The target is a BAR domain-containing protein from a Deltaproteobacteria bacterium, possibly just one domain of it. The site is mostly helical and rich in charged side chains, with neighbouring loops contributing to its surface.

Target sequence: MSERMKMLKEVAICADKFPKKTESLGGIATEAFGNKHKAQIKSLENIANTALKVSDVLDYIKRQTGKSEQDKRWKSKQLGERLLNEIREHLKKDRDTVCKRLNITAEENHLEVYLLLIREFVRQVVIHYEYEISKL

Starting nanobody (VHH): QVQLVESGGGLVQAGGSLRLSCAASGITDSINDMGWYRQAPGKERELVAGIFIVDDFGYYADSVKGRFTISRDNAKNTVYLQMNSLKPEDTAVYYCAAEDFPRSSLDYWGQGTQVTVSS

Modelled complex:
Amino acid sequence: MSERMKMLKEVAICADKFPKKTESLGGIATEAFGNKHKAQIKSLENIANTALKVSDVLDYIKRQTGKSEQDKRWKSKQLGERLLNEIREHLKKDRDTVCKRLNITAEENHLEVYLLLIREFVRQVVIHYEYEISKL
Amino acid sequence: QVQLVESGGGLVQAGGSLRLSCAASGITDSINDMGWYRQAPGKERELVAGIFIVDDFGYYADSVKGRFTISRDNAKNTVYLQMNSLKPEDTAVYYCAAEDFPRSSLDYWGQGTQVTVSS
């Protein structure tokens, strides 16, 4: 099994533990964006899929949160701040766990694992958002 | 049936503290968050603070950040709002609420408890 396939497998195992959080956040995103502001959450997914740096994802969330009116969209129930916290704290710990299990020491590979976890987390939030929106 | 009962309101001088409690019964797996809203006379009901049931992540209105703290006792299905550094503009009826997940339009509300902050 290639090094990349080992990473993808361990990321998938880790991501299997996300669903309770990503379901809850998807519901919050449904409340925050509705059908009218779908582009904002879809842009987060696109950025997560193409980002070469974690800061690309974080900066998008920060910018959108800063633009939001009180209690709306990214400020609804602190959604933006919540997503920043998940990336900075919980997914960072998940990265360290995966890297330790695979004996990954190179910084480049630490970054790749981190980005893979962020992509999977964001993908799940968006899937739950889309599912809940479809019921409206 | 979800039922929410608030307690802990009262009269307090500016700069003082109060702790509100919301005892919940009938909580189901579909409840996404619980929290506190407030309504002053002539104003719309507004969010104060809430807590996600999945992991107890607290969220706050900007006007209360740093002064109020929300927490939950998992064993007792009770949500607490610790209100410090109270100001006269915090005067309102405070309502406990629980929001169903997914957004099914089923919100649950308590009867409210009066908080009055005098100068």
């Amino acid at each position: 099994m290639s090094e990349r396939m080992k990473m993808l497998k361990e990321v998938a195992i880790c991501a299997d533990k996300f669903p309770k959080k990503t379901e809850s956040l998807g519901g919050i995103a449904t409340e925050a964006f509705g059908n009218k502001h779908k582009a904002q959450i879809k842009s987060l997914e696109n950025i997560a899929n193409t980002a070469l740096k974690v800061s690309d994802v974080l900066d998008y969330i920060k910018r959108q949160t800063g633009k939001s009116e009180q209690d709306k969209r990214w400020k609804s129930k602190q959604l933006g701040e919540r997503l920043l916290n998940e990336i900075r704290e919980h997914l960072k710990k998940d990265r360290d766990t995966v890297c330790k299990r695979l004996n990954i020491t190179a910084e480049e590979n630490h970054l790749e694992v981190y980005l893979l976890l962020i992509r999977e987390f964001v993908r799940q939030v968006v899937i739950h958002y889309e599912y809940e929106i479809s019921k409206l | 049936q979800v039922q929410l009962v608030e307690s802990g309101g009262g009269l307090v001088q500016a700069g003082g503290s109060l702790r509100l409690s919301c005892a919940a019964s009938g909580i189901t797996d579909s409840i996404n968050d619980m929290g506190w809203y407030r309504q002053a006379p002539g104003k719309e009901r507004e969010l104060v603070a809430g807590i996600f049931i999945v992991d107890d992540f607290g969220y706050y209105a900007d006007s209360v950040k740093g002064r109020f703290t929300i927490s939950r006792d998992n064993a007792k299905n009770t949500v607490y709002l610790q209100m410090n550094s109270l100001k006269p503009e915090d005067t309102a009826v405070y309502y406990c609420a629980a929001e169903d997940f997914p957004r099914s339009s089923l919100d649950y509300w308590g009867q409210g408890t009066q908080v009055t902050v005098s100068s």

Numbering runs sequentially along each chain, not by an antibody scheme. All structures and binding outcomes here are computed, not measured. Each design changes the nanobody that is the running best and is compared with it.

## Design 1: positions 99 and 102

Problem: How does the starting binder fare with E99S and P102L, both in CDR3?

Solution: It scores far below the start, so neither change is kept. Originally, binder Glu99 forms a salt bridge with target Lys77 while sitting near the like-charged Glu31, and binder Pro102 rests against target Glu132. The variant cannot be placed reliably, and this design alone cannot apportion the blame.

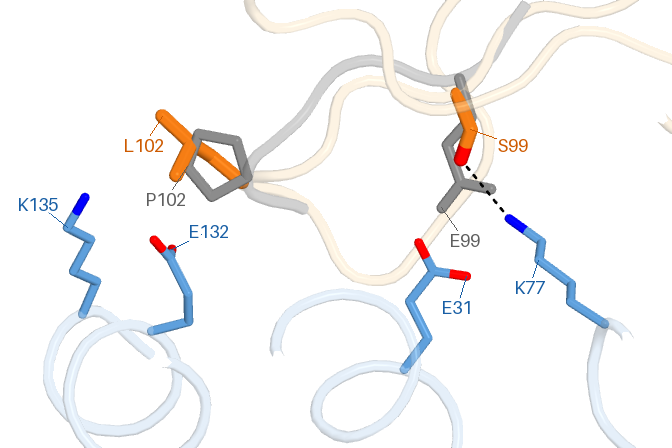
E99S and P102L near target Glu31, Lys77, Glu132 and Lys135, with old side chains gray, new ones orange and target residues blue. Each close-up shows one of several predicted models, with close polar atoms joined by dashes; the discussion ignores those that don't recur across predictions.

## Design 2: position 99

Problem: What does E99S do by itself?

Solution: It is predicted to bind better and becomes the running best. Serine gives up the salt bridge and only grazes target Lys77, but it also removes a negative charge from beside target Glu31. That relief may outweigh the lost ion pair.

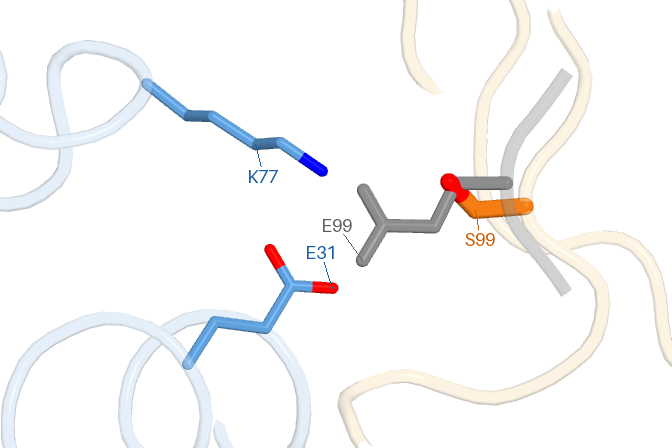
E99S with target Glu31 and Lys77.

## Design 3: positions 100 and 101

Problem: What follows from placing adjacent leucines in CDR3 with D100L and F101L?

Solution: The pair is expected to help, and both changes carry forward. Binder position 100 has no lasting target contact before or after. Phe101 only brushes target Glu31, whereas Leu101 lies against target Glu23, and binder Asn32 gains a hydrogen bond to the backbone of target Ser24. Closer packing or one less acid near a glutamate-rich surface could be responsible, but neither change is tested alone.

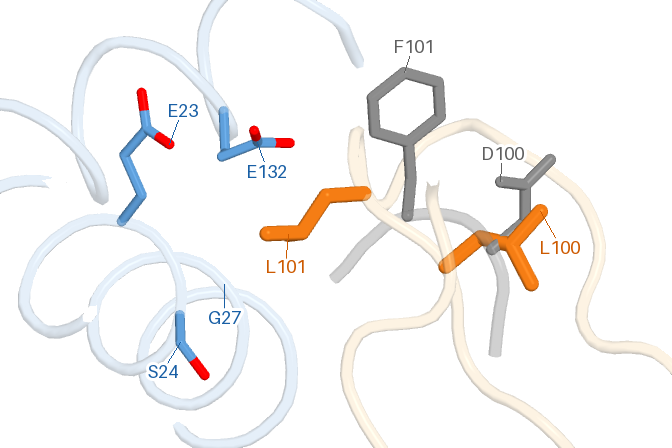
D100L and F101L with target Glu23, Ser24, Gly27 and Glu132.

## Design 4: position 103

Problem: R103D reverses a charge in CDR3. How does it compare?

Solution: This design scores far below the running best and is dropped. Binder Arg103 has a backbone hydrogen bond with target Glu132, while Asp103 holds no consistent contact. Binder Asn32 also loses its bond to the target Ser24 backbone. An acid probably sits poorly near this part of the target's glutamates.

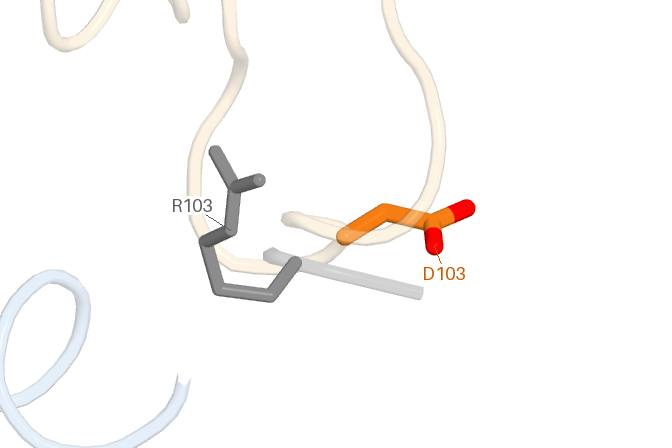
R103D, with the earlier binder superimposed on the new pose and no target residues drawn.

## Design 5: positions 102 and 103

Problem: What happens when P102Y accompanies R103D?

Solution: The combination is predicted to bind worse and is not kept. Where binder Pro102 skims target Glu132, Tyr102 packs and hydrogen-bonds with target Glu23 and makes a backbone hydrogen bond with Lys135. However, Asp103 lacks the arginine's bond to Glu132, and binder Asp107 moves near target Glu31, a like charge. The loss is smaller than with R103D alone, suggesting that tyrosine partly compensates.

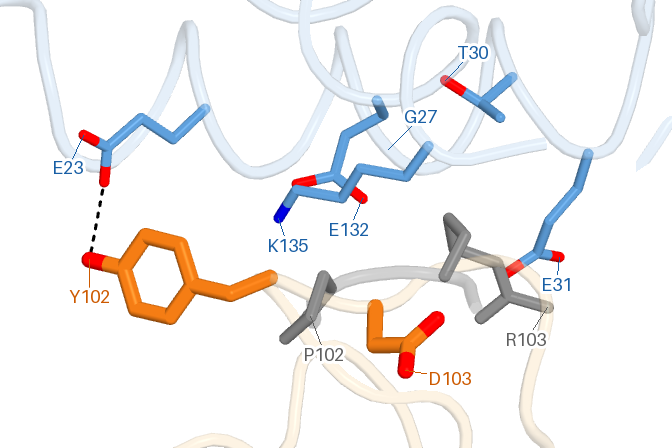
P102Y and R103D with target Glu23, Gly27, Thr30, Glu31, Glu132 and Lys135.

## Design 6: position 102

Problem: How does P102L fare as a single change?

Solution: It is expected to hurt, so proline stays. Binder Pro102 lightly touches target Glu132, and leucine makes similarly faint contact with Glu132 and Lys135. These contacts do not explain the drop, though proline's rigid ring may help shape CDR3.

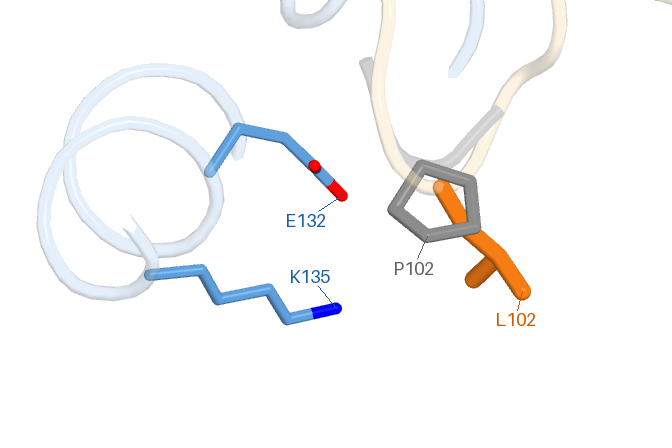
P102L with target Glu132 and Lys135.

## Design 7: position 57

Problem: F57R replaces an aromatic ring in CDR2 with a positive charge. What is the result?

Solution: Predicted binding is far worse, and Phe57 is retained. The binder's ring lies against target Arg82 and Asn85, while the arginine variant yields no dependable pose. Losing that flat packing surface is a plausible cause, perhaps compounded by repulsion from Arg82.

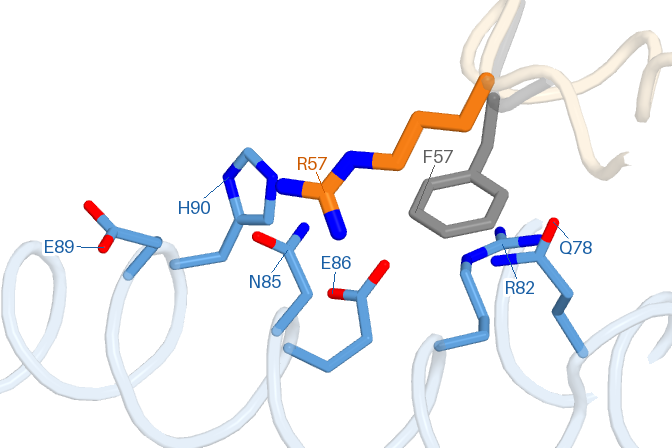
The R57 side chain from F57R, superimposed on the earlier design's pose, with target Gln78, Arg82, Asn85, Glu86, Glu89 and His90.

## Design 8: position 103

Problem: How does a small, neutral side chain perform in R103T?

Solution: It scores below the running best and is set aside. Binder Thr103 packs against target Gly27 but lacks Arg103's backbone hydrogen bond with target Glu132. The penalty is milder than for aspartate, consistent with losing arginine's contribution without adding an unfavorable charge.

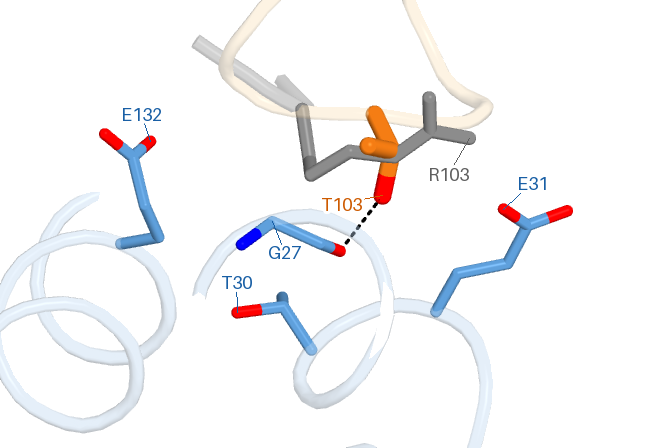
R103T with target Gly27, Thr30, Glu31 and Glu132.

## Design 9: position 99

Problem: What does the much larger side chain of S99W do in CDR3?

Solution: The design scores about level with the running best, which keeps serine. Binder Ser99 now hydrogen-bonds to target Lys77, which tryptophan scarcely reaches. Binder Val54 gains packing on target Lys21, but binder Asp33 loses packing on Lys77 and binder Asn32 loses its bond to the Ser24 backbone. The position seems to tolerate neutral bulk without profiting from it.

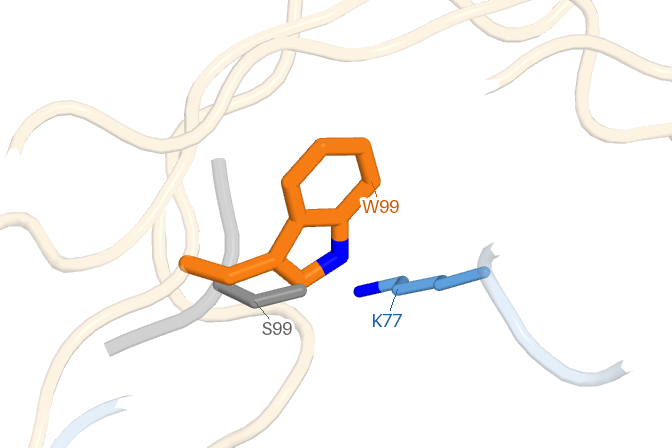
S99W with target Lys77.

## Design 10: position 59

Problem: Y59A trims a CDR2 tyrosine to a methyl group. How does the binder respond?

Solution: It is predicted to bind far worse, so Tyr59 remains. The tyrosine covers target Lys77 and Gln78, while alanine meets only Gln78. The pose shifts, breaking hydrogen bonds from the binder's Tyr60 backbone to Gln78 and from its Ser99 to Lys77. New packing on target Lys21, Ser24 and Glu81 does not compensate, suggesting that the tyrosine helps seat the binder on this loop.

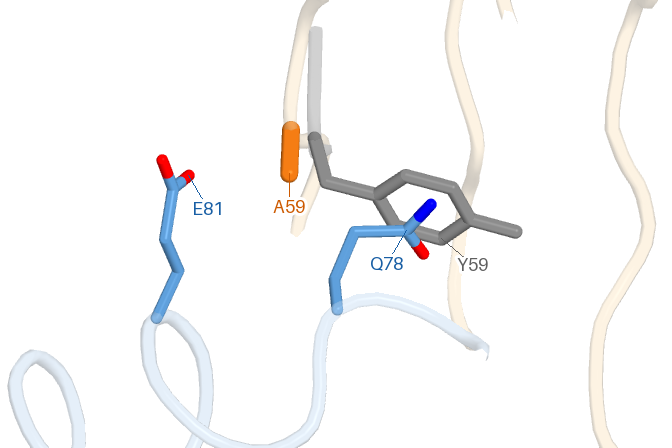
Y59A with target Gln78 and Glu81, the earlier binder superimposed on the new pose.

## Design 11: position 99

Problem: S99E restores the original glutamate. What is its effect in the current binder?

Solution: The change is expected to hurt and is not adopted. Binder Glu99 trades serine's hydrogen bond for a salt bridge with target Lys77, but again approaches target Glu31. Binder Phe52 gains packing on Lys77, and binder Asn32 loses its bond to the Ser24 backbone. With serine and tryptophan both ahead of glutamate, charge appears to matter more than size here.

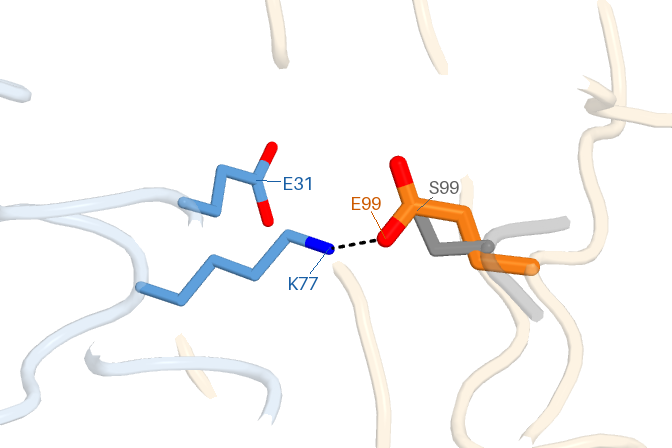
S99E with target Glu31 and Lys77.

## Design 12: positions 33 and 59

Problem: What comes of combining D33S in CDR1 with Y59F in CDR2?

Solution: Together they score far below the running best, and both are discarded. Binder Asp33 packs against target Lys77 and forms a salt bridge with it, while binder Tyr59 rests on Lys77 and Gln78. No trustworthy pose emerges once the acid and the tyrosine hydroxyl are gone, and their separate costs cannot be read from this pair.

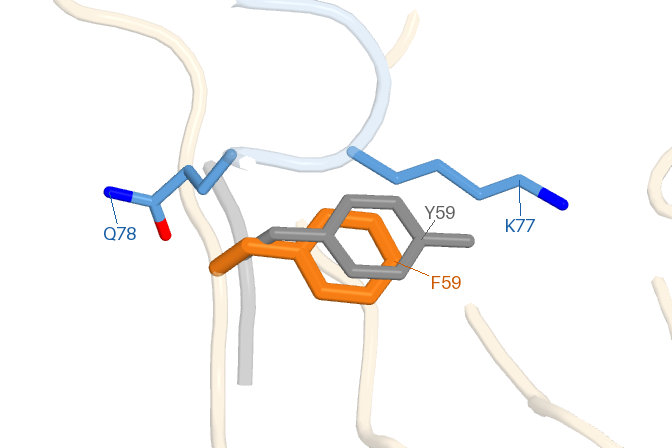
Y59F with target Lys77 and Gln78.

## Design 13: position 52

Problem: F52L swaps one hydrophobic CDR2 side chain for a smaller one. Where does it land?

Solution: It scores above the running best and takes its place. Binder Phe52 contacts target Ile28 and Arg82, and leucine keeps only Ile28. Binder Val54 gains packing on target Lys21, while binder Phe57 leaves target Asn85. Leucine may fit against the hydrophobic Ile28 more comfortably, although the contacts alone do not establish why it wins.

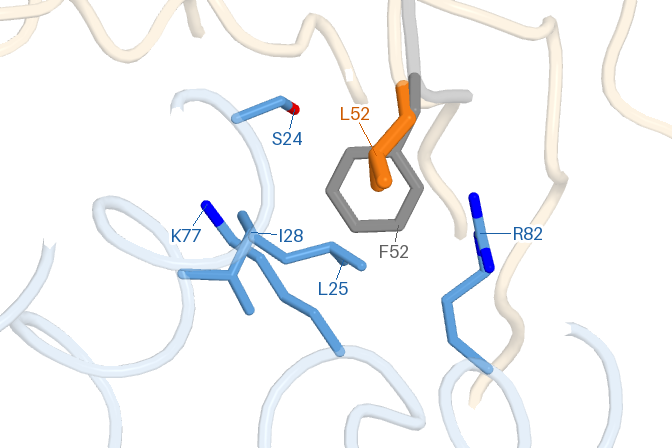
F52L with target Ser24, Leu25, Ile28, Lys77 and Arg82.

## Design 14: positions 57 and 59

Problem: How do F57W and Y59E perform together in CDR2?

Solution: The pair is predicted to bind far worse and is rejected. Binder Phe57 now lies on target Gln78 and Arg82, with binder Tyr59 on Lys77 and Gln78. The variant has no reliable placement. Tryptophan might crowd the site, or glutamate might fail to replace the tyrosine's broad surface, but neither change is isolated.

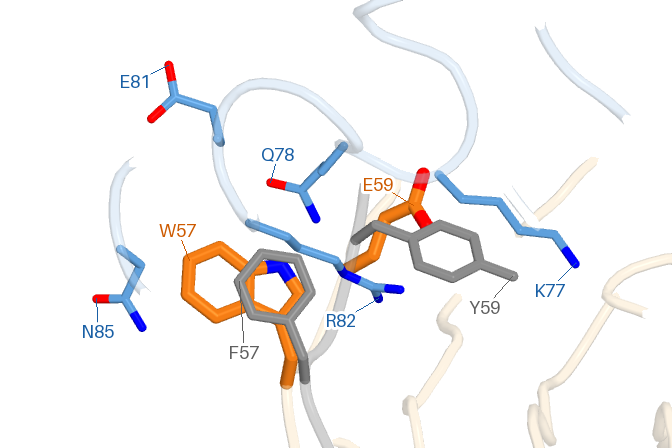
F57W and Y59E with target Lys77, Gln78, Glu81, Arg82 and Asn85.

## Design 15: position 33

Problem: D33L exchanges a CDR1 acid for a hydrophobic side chain of similar size. What follows?

Solution: This is expected to hurt greatly, so Asp33 stays. The binder's aspartate both packs and pairs its charge with target Lys77, and with leucine the complex cannot be modelled with confidence. Because leucine could offer packing but no charge, the salt bridge is probably the important part.

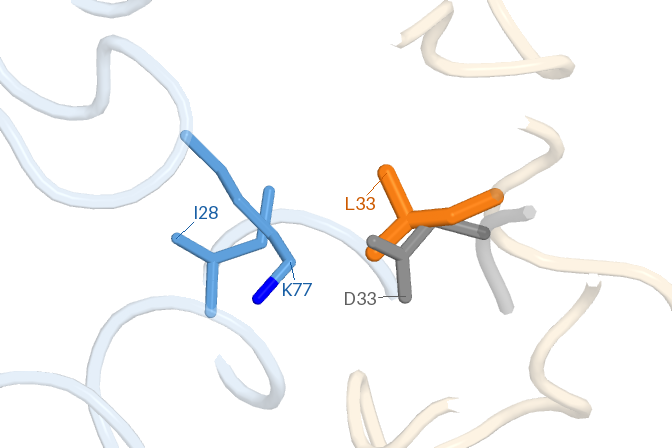
D33L with target Ile28 and Lys77.

## Design 16: position 32

Problem: What does N32R do in CDR1?

Solution: Predicted binding is essentially unchanged, and Asn32 is kept. The binder's asparagine packs on target Ser24 and hydrogen-bonds to its side chain and backbone. Arginine instead stretches across target Ser24, Gly27 and Ile28, bonding to the Gly27 backbone and forming a salt bridge with Glu31. It also approaches the positive Lys77, which loses packing from binder Asp33 and its hydrogen bond with binder Ser99. The gains and losses seem to cancel.

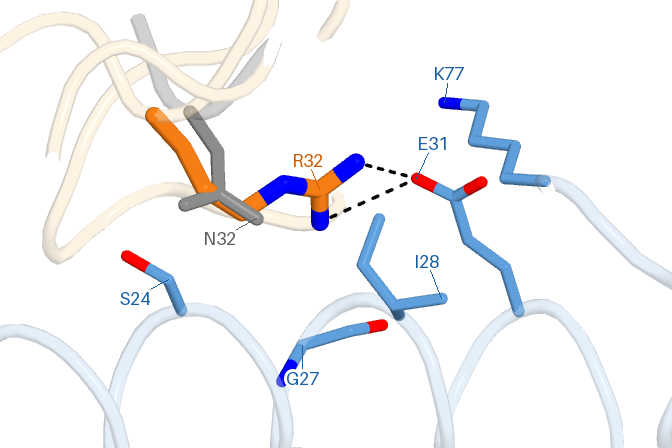
N32R with target Ser24, Gly27, Ile28, Glu31 and Lys77.

## Design 17: position 103

Problem: R103K keeps the positive charge in CDR3. How does it compare?

Solution: Lysine scores far below arginine and is not kept. In the running best, binder Arg103 lies along target Gly27, Thr30 and Glu132, with a salt bridge to Glu31 and a backbone hydrogen bond with Glu132. Lys103 merely grazes Gly27, and binder Ser99 loses its bond to target Lys77. Charge alone seems insufficient, so arginine's reach and flat guanidinium group probably matter. The contacts do not make clear why lysine costs more than threonine did earlier.

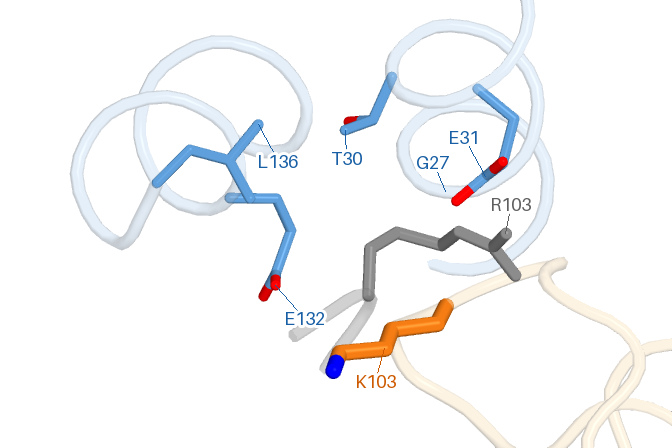
R103K with target Gly27, Thr30, Glu31, Glu132 and Leu136.

## Design 18: positions 33 and 57

Problem: What is the effect of two neutral amides, D33Q in CDR1 and F57N in CDR2?

Solution: The design is predicted to bind far worse, leaving the running best unchanged. It removes binder Asp33's charge from beside target Lys77 and binder Phe57's ring from Gln78 and Arg82, and no convincing pose results. Either loss could be responsible, given the earlier single changes at these positions.

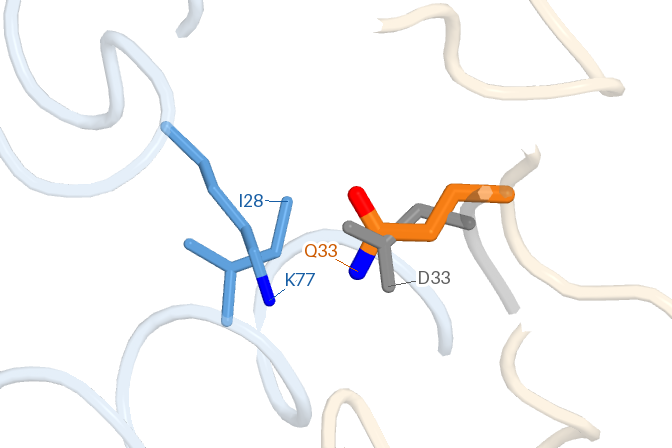
D33Q with target Ile28 and Lys77.

## What this target wants

The overall best is design 13, which carries F52L, E99S, D100L and F101L. It scores far above the start and has a confidently predicted interface.

Final sequence: QVQLVESGGGLVQAGGSLRLSCAASGITDSINDMGWYRQAPGKERELVAGILIVDDFGYYADSVKGRFTISRDNAKNTVYLQMNSLKPEDTAVYYCAASLLPRSSLDYWGQGTQVTVSS

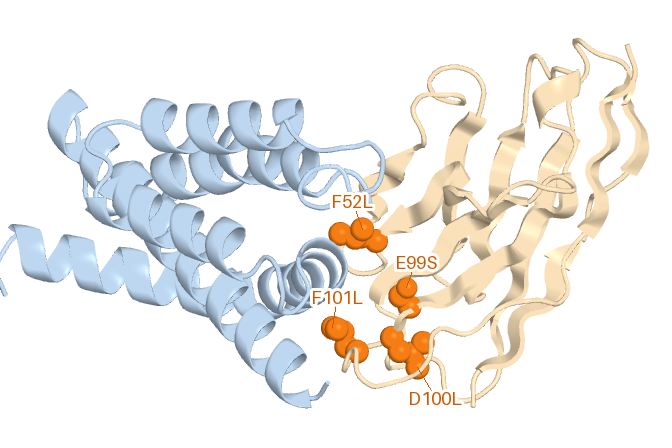
The whole final complex, with the target pale blue, the binder pale orange and side chains that differ from the start shown as orange spheres.

The predictions favor keeping Asp33, Phe57, Tyr59 and Arg103 as the binder's anchors. Asp33 supplies an acid for target Lys77, the rings of Phe57 and Tyr59 cover target Lys77, Gln78 and Arg82, and Arg103 spans target Glu31 and Glu132.

Around these, they favor leucine at binder position 52 against target Ile28, a neutral side chain at 99, the leucine pair at 100 and 101, and proline over leucine at 102. Position 32 accepts asparagine or arginine along the helix bearing target Ser24.

They disfavor acids at binder positions 99 and 103, removal of the charge at 33, loss of the ring at 57 or 59, and treating lysine as a stand-in for Arg103. A salt bridge appears most useful on this mixed-charge surface when it does not also bring like charges together.